# Tuning an antibody Fv against an ABM domain-containing protein

The surface this antibody covers is helical, a mix of charged, polar and hydrophobic side chains. It belongs to an ABM domain-containing protein from the Bacteroidota/Chlorobiota group. All structures and outcomes here are computational predictions, with no laboratory measurement behind them.

Target sequence: MSIEYIRFKIGEEHQFNFVQAIREACKIIAAYPECLNYEIIQCEEDTTLFVWRIAWTSTDAHLNGFRKDKIFEPFYQLMQPFISFIQEMNHYNKIV

Starting design: VH: DVKLVESGGGLVKPGGSLKLSCAASGFTFNYDLISWVRQTPEKRLEWVAIINGFVNGIYYSDSVKGRFTISRDNAKNTLYLQMSSLKSEDTAMYYCTRFGYDEETLKPRSYWGQGTSVTVSS VL: DIQMTQSPASLSASVGETVTITCRASGNINKYLAWYQQKQGKSPQLLVYNANELIDGVPSRFSGSGSGTQYSLKINSLQPEDFGSYYCQHHSSASLTFGGGTKLEIK

The two are predicted to dock like this:
Amino acid sequence: MSIEYIRFKIGEEHQFNFVQAIREACKIIAAYPECLNYEIIQCEEDTTLFVWRIAWTSTDAHLNGFRKDKIFEPFYQLMQPFISFIQEMNHYNKIV
Amino acid sequence: DVKLVESGGGLVKPGGSLKLSCAASGFTFNYDLISWVRQTPEKRLEWVAIINGFVNGIYYSDSVKGRFTISRDNAKNTLYLQMSSLKSEDTAMYYCTRFGYDEETLKPRSYWGQGTSVTVSS
Amino acid sequence: DIQMTQSPASLSASVGETVTITCRASGNINKYLAWYQQKQGKSPQLLVYNANELIDGVPSRFSGSGSGTQYSLKINSLQPEDFGSYYCQHHSSASLTFGGGTKLEIK
């Protein structure tokens, strides 16, 4: 199991559209068999900060499965306007 | 297929109340952005109210704030607009709308019902 | 709340002509602008999203442009089915204000 963390900094002027896009994108990844679960959370101390946590069966299932599947194209189109706001995007192993 | 069907419109006197319904089918209602938009007799389009599943996800235009209440029943896949203290300016065709993506192609789509007519007249 | 000023309010044109409809926002909307077409007796239909993204199935003779506070819808080589009313709407916030509309009539 691999945990993907995507940290965004989204200015207030973009948050309405960001939330709409990421909700639709979540419907896409929820339908993909190798996506185990997800959540999107907003920082209480700084409301411009968001974290998207996605659990994949493996990093390979994400990078060589989902990203190479035809379903990725509409997912990318939804998220493309917000990619420049990403502060971190990495895969993590669960330690505890 | 995504379908939205409005009902509950009619003729009402100033100060009266009406409850509009929007029956939705062909998509998962629980987390979508769904809204009420009205078209006046002068053909102006005015947003009325928005509901979504996000925290603090209910918004009203200034012209209806305090008089109208948007709500939803997820079990019935139905959106409501409770209107009270109605004014002649509220006379319009009321549309239920969803901005979203086509359920099969996943491309952007705007879904509108046929509308329900509200007339506020003495 | 962002106000949308749409012009012209009405426009007469012949089939084959090119027309431009404009919208001005009272503040920066960061290209979060939609264009709708409404034919007589029908609900509005989305033509353009995010200022210049043409909705699937909309003819390529339609195009949207603009940034900041100034936006345009251009219709090249008008066809008989293009006559009707057009509305802009910003979607930069939950306050989804429409422009006043443009009635496009056959000359």
């Amino acid at each position: 199991m691999s945990i993907e963390y995507i940290r965004f900094k989204i200015g207030e002027e973009h948050q309405f559209n960001f939330v709409q896009a990421i909700r639709e994108a979540c419907k896409i990844i929820a339908a993909y068999p190798e996506c185990l679960n997800y959540e999107i959370i907003q920082c209480e101390e700084d409301t411009t900060l968001f974290v998207w946590r996605i659990a994949w069966t493996s990093t390979d299932a994400h990078l060589n499965g989902f990203r190479k599947d035809k379903i990725f194209e509409p997912f990318y189109q939804l998220m493309q306007p917000f990619i420049s706001f990403i502060q971190e995007m990495n895969h993590y192993n669960k330690i505890v | 297929d995504v379908k939205l069907v409005e009902s509950g419109g009619g003729l009402v006197k100033p100060g009266g109340s009406l409850k509009l319904s929007c029956a939705a089918s062909g998509f998962t209602f629980n987390y979508d952005l769904i809204s009420w938009v009205r078209q006046t007799p002068e053909k102006r389009l005015e947003w009325v109210a928005i509901i979504n599943g996000f925290v603090n996800g209910i918004y009203y235009s200034d012209s209806v704030k305090g008089r109208f209440t948007i709500s939803r029943d997820n079990a019935k896949n139905t959106l409501y607009l409770q209107m009270s203290s109605l004014k002649s300016e509220d006379t319009a065709m009321y549309y239920c709308t969803r901005f979203g993506y086509d359920e099969e192609t996943l491309k952007p789509r705007s879904y509108w019902g046929q509308g329900t007519s509200v007339t506020v007249s003495s | 709340d962002i106000q949308m000023t749409q012009s012209p309010a009405s426009l007469s044109a012949s089939v084959g002509e090119t027309v431009t409809i404009t919208c001005r926002a009272s503040g920066n909307i960061n290209k979060y602008l939609a264009w709708y077409q409404q034919k007589q007796g029908k609900s509005p239909q989305l033509l353009v999203y995010n200022a210049n993204e043409l909705i699937d199935g909309v003819p390529s003779r339609f195009s949207g442009s603009g940034s900041g506070t100034q936006y345009s819808l251009k219709i090249n080589s008008l066809q008989p089915e293009d006559f009707g009313s057009y509305y802009c709407q910003h979607h930069s916030s939950a306050s989804l204000t429409f422009g006043g509309g443009t009635k496009l009539e056959i000359k």

Residues are numbered sequentially along each chain, without a standard antibody scheme. At the start, the light chain sits over target His14, Phe16 and Asn17. The heavy chain shares Phe16 and reaches across target Arg23, Glu24 and Lys27 to Ile28, Pro74 and Leu78. Each candidate is built from the best design so far and compared with it.

## Light-chain A94S

What happens when a small CDR-L3 side chain gains a hydroxyl? A94S is predicted to be tolerated, ranking about level with the starting design. Light-chain Ala94 rests against target Phe16, and serine does the same. The hydroxyl finds no hydrogen-bond partner on the target, and alanine stays.

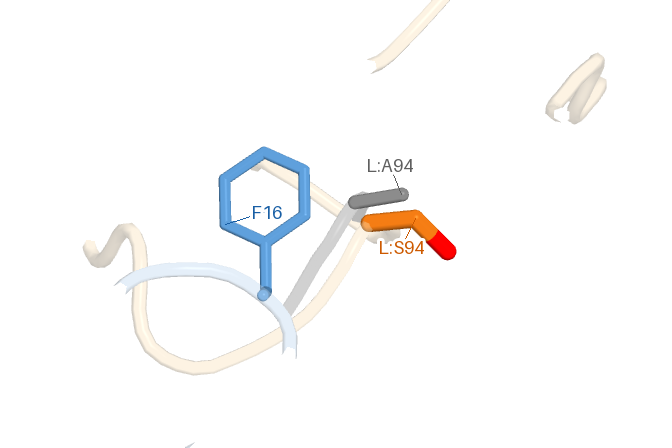
Light-chain A94S beside target Phe16, with the old side chain gray, the new one orange and target residues blue. The close-ups each come from a single predicted structure, whose polar contacts are dashed; the text counts only contacts that most of the models share.

## Light-chain H91E

Can glutamate stand in for histidine in CDR-L3? H91E scores far below the starting design and is dropped. Light-chain His91 hydrogen-bonds to target Asn17, with both backbone and side-chain bonding involved, whereas the glutamate version cannot be placed reliably on the target. Glutamate can accept hydrogen bonds, but it lacks the ring's shape and donor group, and its charge may be costly to bury here.

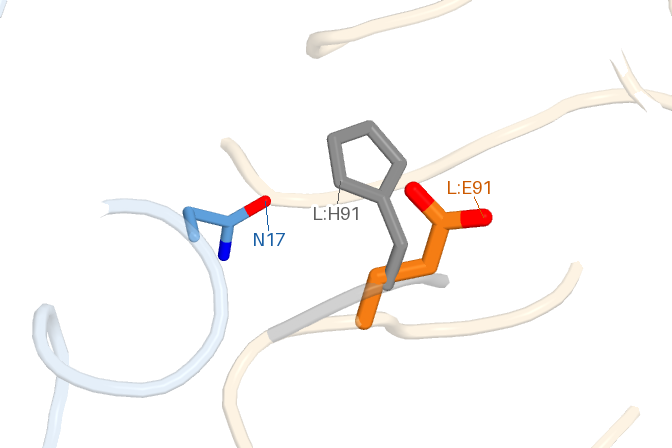
Light-chain H91E with target Asn17.

## Heavy-chain D32N + light-chain Y32F

How does the design respond to losing a charge in CDR-H1 and a hydroxyl in CDR-L1? The pair is predicted to be very damaging and is not kept. Heavy-chain Asp32 forms a salt bridge with target Lys27, though it also lies near the like-charged Glu24. Light-chain Tyr32 hydrogen-bonds to target His14 and lies against His14 and Asn17. Asparagine cannot make the salt bridge, and phenylalanine has no hydroxyl to bond with. The candidate's position on the target is uncertain, and either mutation could be responsible.

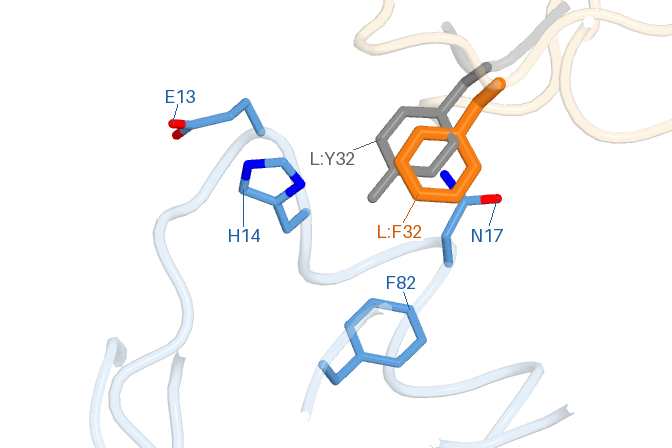
Light-chain Y32F, overlaid on the earlier design's pose, with target Glu13, His14, Asn17 and Phe82.

## Light-chain Y32N

Would a small amide serve at this CDR-L1 position? Y32N makes a much poorer predicted binder, with no dependable binding mode. Asparagine can form hydrogen bonds, but it is probably too short to reach target His14 as light-chain Tyr32 does, and it has no ring to lay against Asn17. Tyrosine stays.

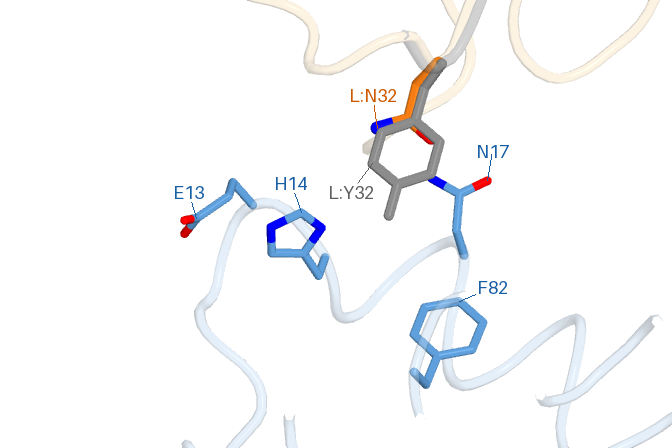
Light-chain Y32N, overlaid on the earlier design's pose, with target Glu13, His14, Asn17 and Phe82.

## Light-chain Y32H

What about a residue that is both aromatic and polar? Y32H ranks far lower than the starting design and is set aside. The tyrosine's contacts with target His14 and Asn17 give way to an uncertain arrangement. Histidine's ring is smaller and its polar atoms lie closer to the backbone, which suggests that reach and geometry matter as well as chemical class.

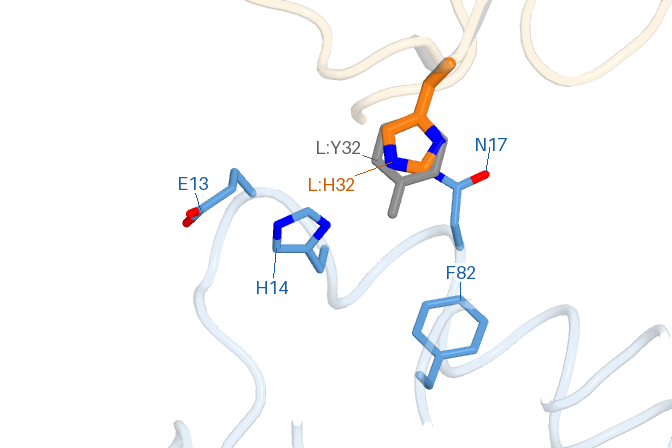
Light-chain Y32H, overlaid on the earlier design's pose, with target Glu13, His14, Asn17 and Phe82.

## Heavy-chain G100I

What does a branched side chain do in place of a CDR-H3 glycine? G100I is predicted to be severely damaging, so glycine remains. Heavy-chain Gly100 only grazes target Glu24, and with isoleucine the prediction settles on no clear placement. That light contact does not explain the loss. Isoleucine may crowd the interface, or the loop may need a backbone shape that glycine adopts more easily.

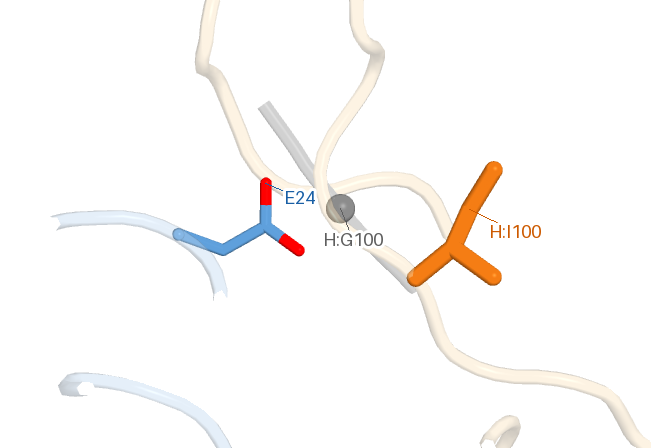
Heavy-chain G100I with target Glu24.

## Heavy-chain L106Y

Further along CDR-H3, how does an aromatic ring compare with leucine? L106Y scores above the starting design, and this candidate becomes the best design so far. Heavy-chain Leu106 lies against target Ile28 and Pro74, and tyrosine keeps those partners. Its broad face plausibly covers the hydrophobic patch better, as aromatic rings often sit well against proline.

Other heavy-chain contacts shift too. Phe54 gains contact with target Arg23, Leu33 loses target Gln20, and Asp32 no longer lies close to the like-charged target Glu24. Part of the benefit may come from this resettling.

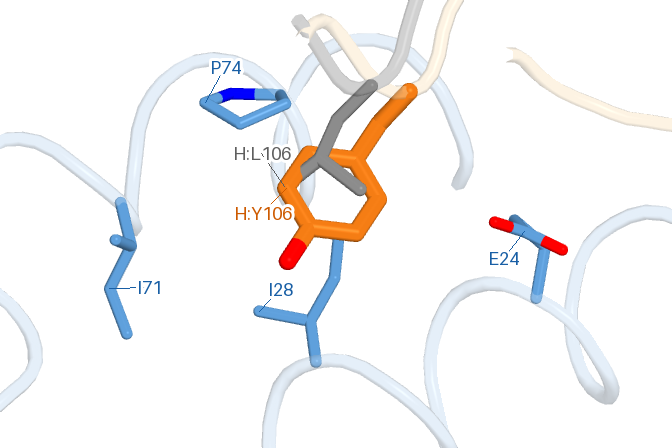
Heavy-chain L106Y with target Glu24, Ile28, Ile71 and Pro74.

## Heavy-chain G53A + light-chain Y32W

What follows from adding a methyl group in CDR-H2 and enlarging the ring in CDR-L1? The candidate ranks far below the best design so far, and neither mutation is kept. Heavy-chain residue 53 just brushes target Arg23 as either glycine or alanine. Light-chain Trp32 retains a hydrogen bond to target His14 and contact with Asn17, but trades close packing against His14 for Phe82.

These modest changes do not readily explain so large a drop. The bigger ring may fit awkwardly, or the alanine may strain its loop, and the two effects cannot be separated.

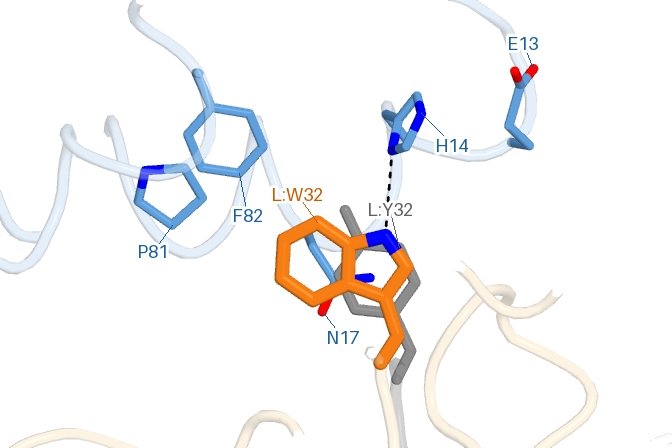
Light-chain Y32W with target Glu13, His14, Asn17, Pro81 and Phe82.

## Light-chain Y32T

Can threonine's hydroxyl take over from tyrosine's? Y32T is a far poorer predicted binder and is discarded. Its placement on the target is unresolved. Threonine holds its hydroxyl near the backbone, so it probably supplies neither the bond to target His14 nor the ring surface that light-chain Tyr32 presents to His14 and Asn17.

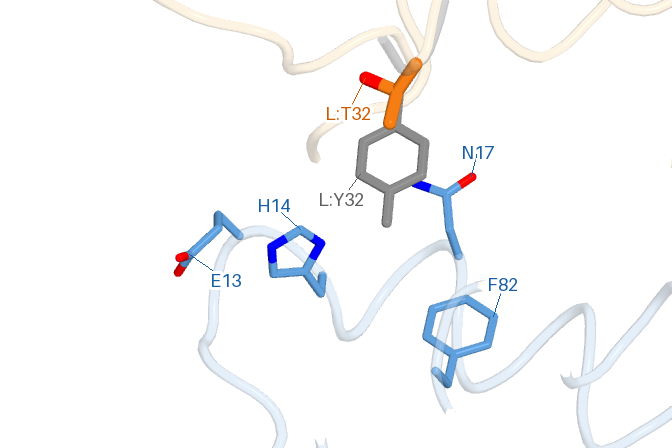
Light-chain Y32T, overlaid on the earlier design's pose, with target Glu13, His14, Asn17 and Phe82.

## Light-chain S93Y

What does a large ring do in place of this CDR-L3 serine? S93Y is predicted to be tolerated, with essentially no change in rank. Light-chain Ser93 makes only glancing contact with target Phe16, while tyrosine leans on target Glu13. An added contact need not bring an advantage, perhaps because this one is fairly exposed to solvent. Serine stays.

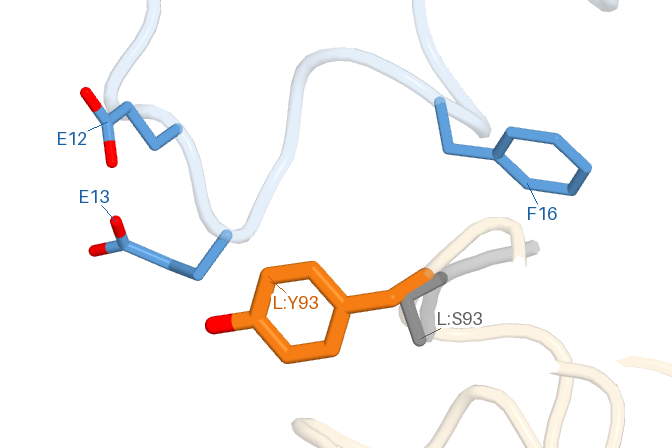
Light-chain S93Y with target Glu12, Glu13 and Phe16.

## Heavy-chain Y31F

How much does the hydroxyl of a CDR-H1 tyrosine matter? Y31F scores about the same as the best design so far, which stays unchanged. Heavy-chain Tyr31 has a backbone hydrogen bond with target Arg23. Phenylalanine preserves that bond and also settles against the arginine, so the hydroxyl appears dispensable here.

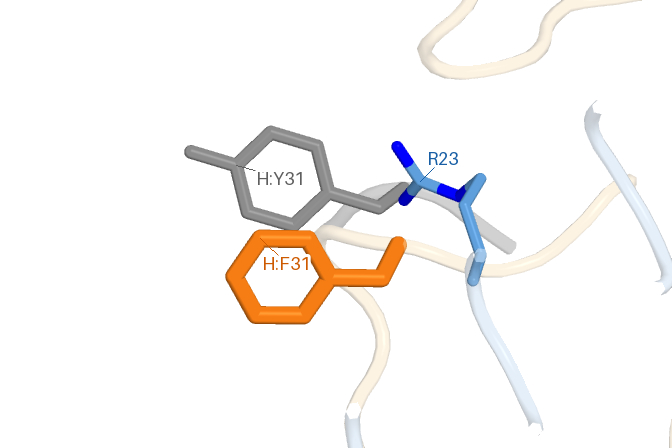
Heavy-chain Y31F with target Arg23.

## Heavy-chain Y101W + light-chain S92D

How do a larger ring in CDR-H3 and a new acid in CDR-L3 fare together? They are predicted to be highly damaging, and both are left behind. Heavy-chain Tyr101 nestles against target Glu24 and Leu78, while light-chain Ser92 skims target Glu13, Phe16 and Asn17. The mutated Fv has no trustworthy placement. Tryptophan might be too bulky, or aspartate might be repelled by Glu13, but neither is tested alone.

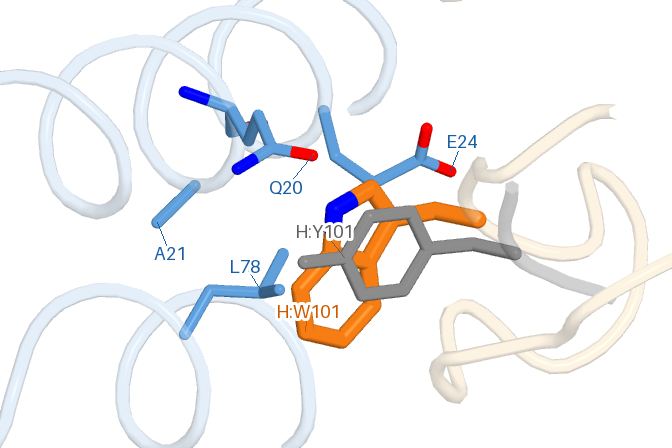
Heavy-chain Y101W, overlaid on the earlier design's pose, with target Gln20, Ala21, Glu24 and Leu78.

## Light-chain Y32D

Could an acid suit this CDR-L1 position? Y32D ranks much lower, and tyrosine is retained. Aspartate could in principle pair with target His14, yet no convincing complex emerges. Like asparagine and threonine, it probably lacks the reach and flat surface of light-chain Tyr32, and it also brings negative charge toward target Glu13.

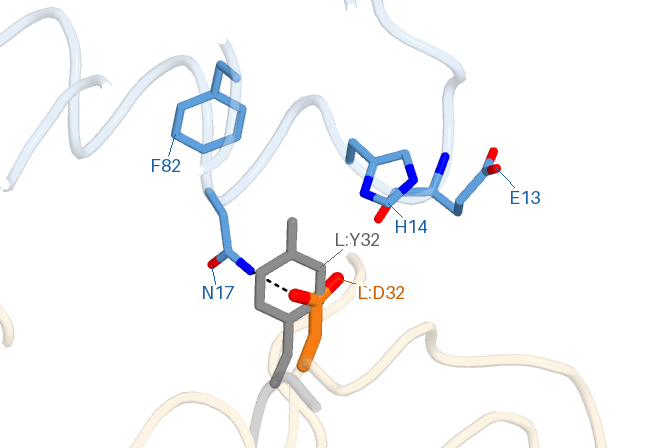
Light-chain Y32D with target Glu13, His14, Asn17 and Phe82.

## Light-chain Y32F + Y49D

What if the CDR-L1 tyrosine becomes phenylalanine while a framework tyrosine becomes aspartate? This candidate scores far below the best design so far and is not carried forward. Light-chain Tyr32 gives up the hydroxyl available to target His14, and light-chain Tyr49, only marginally in contact with target Asn17, exchanges its ring for a charge. The resulting binding mode is uncertain.

Both candidates containing Y32F fall sharply, which is consistent with a role for the hydroxyl. Each carries a second mutation, however, so that role remains an inference.

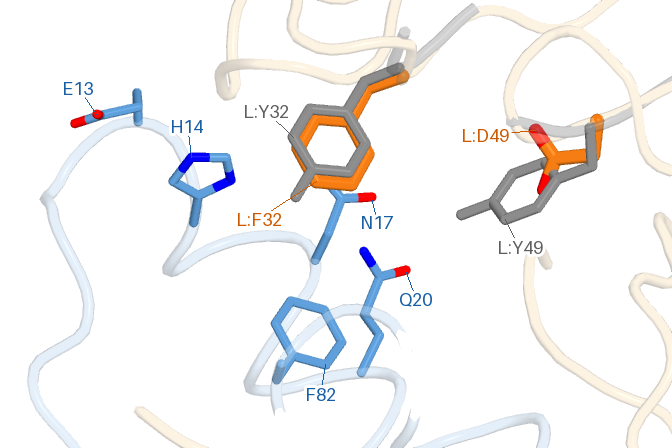
Light-chain Y32F + Y49D, overlaid on the earlier design's pose, with target Glu13, His14, Asn17, Gln20 and Phe82.

## Light-chain S92Q

What comes of a longer, neutral side chain at this CDR-L3 position? S92Q is predicted to be advantageous and joins heavy-chain L106Y in the best design so far. Light-chain Ser92 sits at the fringe of target Glu13, Phe16 and Asn17, whereas glutamine lies firmly against Glu13. Its length probably lets it meet the glutamate without adding a repelling charge. No new hydrogen bond is apparent, so closer fit is the likelier explanation.

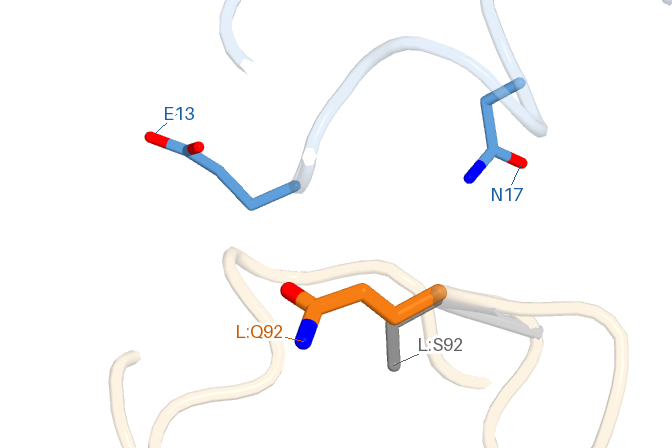
Light-chain S92Q with target Glu13 and Asn17.

## Heavy-chain N52D + F54Y

What happens when CDR-H2 gains both a negative charge and a hydroxyl? The candidate is a better predicted binder, and both mutations enter the best design so far. Heavy-chain Asn52 makes only faint contact with target Phe16 and Arg23, but aspartate forms a salt bridge with Arg23. Heavy-chain Phe54 lies against target Val19 and Arg23, and tyrosine keeps only the arginine contact.

The gain comes even though heavy-chain Asp32 loses its salt bridge with target Lys27. The new charge pair is an appealing explanation, but neither mutation is tried separately, so the credit belongs to the two together.

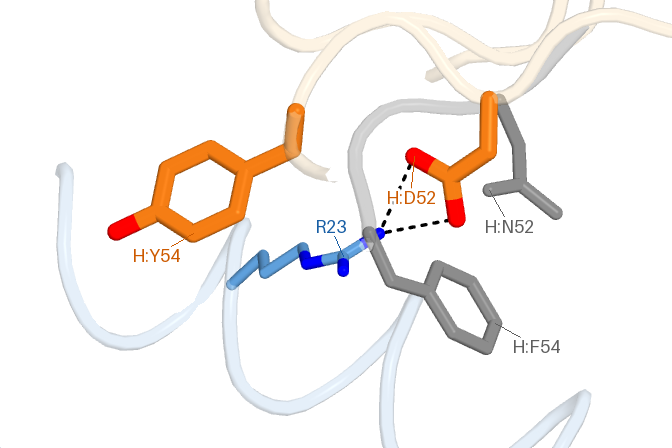
Heavy-chain N52D + F54Y with target Arg23, showing the old binder overlaid on the new pose.

## Light-chain A94L

How does a larger hydrophobic side chain fare at this CDR-L3 position? A94L ranks about level with the best design so far and is not adopted. Light-chain Ala94 by now only grazes target Phe16, and leucine restores close contact. Heavy-chain Asp32 also regains its salt bridge with target Lys27, and light-chain Asn30 meets target Glu13. These additions bring no clear gain, for reasons the contacts do not reveal. With serine also tolerated earlier, the position seems permissive.

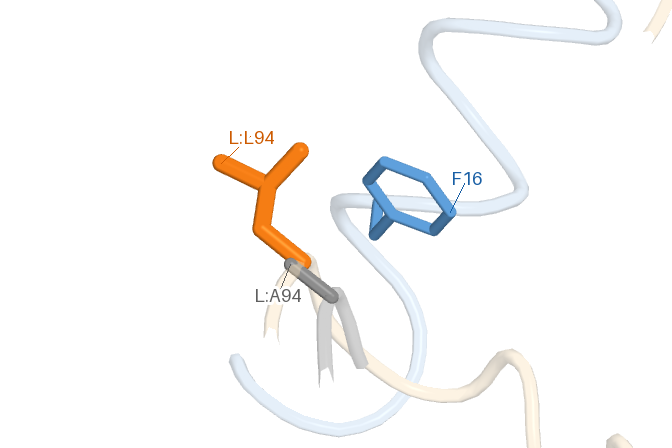
Light-chain A94L with target Phe16.

## The resulting design

The best design overall carries heavy-chain N52D + F54Y + L106Y and light-chain S92Q. It ranks far higher than the starting design, and its interface is predicted with confidence.

Final design: VH: DVKLVESGGGLVKPGGSLKLSCAASGFTFNYDLISWVRQTPEKRLEWVAIIDGYVNGIYYSDSVKGRFTISRDNAKNTLYLQMSSLKSEDTAMYYCTRFGYDEETYKPRSYWGQGTSVTVSS VL: DIQMTQSPASLSASVGETVTITCRASGNINKYLAWYQQKQGKSPQLLVYNANELIDGVPSRFSGSGSGTQYSLKINSLQPEDFGSYYCQHHQSASLTFGGGTKLEIK

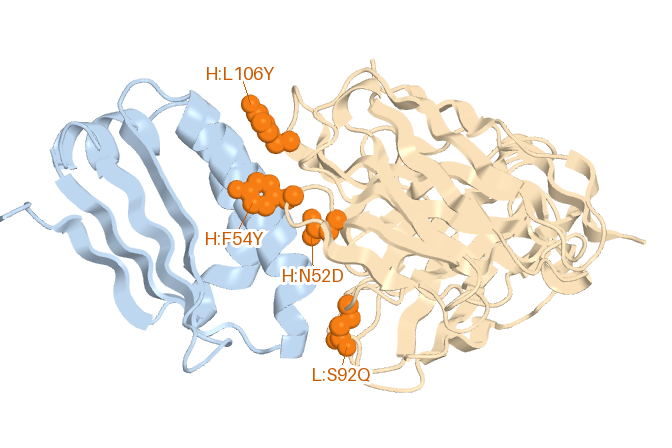
The whole final complex, with the target pale blue, the binder pale orange and the side chains that differ from the start as orange spheres.

## What this target wants from a binder

Around target His14 and Asn17, the predictions favor precisely placed polar rings: light-chain Tyr32 and His91, with light-chain Asn30 also resting on His14. Beside target Glu13, they favor a long, neutral glutamine at light-chain position 92.

At target Arg23, they favor an acid and an aromatic ring together, supplied by heavy-chain Asp52 and Tyr54. The hydrophobic patch of target Ile28, Ile71, Pro74 and Leu78 suits broad rings, with heavy-chain Tyr106 against the first three and Tyr101 against Leu78, both also meeting target Glu24. Heavy-chain Leu33 covers target Phe16, and heavy-chain Tyr31 ends up against target Lys27.

The predictions argue against shorter replacements for light-chain Tyr32, glutamate at light-chain position 91 and isoleucine in place of heavy-chain Gly100. Heavy-chain D32N, G53A and Y101W and light-chain Y32F, Y32W, Y49D and S92D deserve caution, although each ranks lower only as part of a pair. Heavy-chain position 31 and light-chain positions 93 and 94 accept the substitutions tried, but extra contact there brings no clear predicted benefit.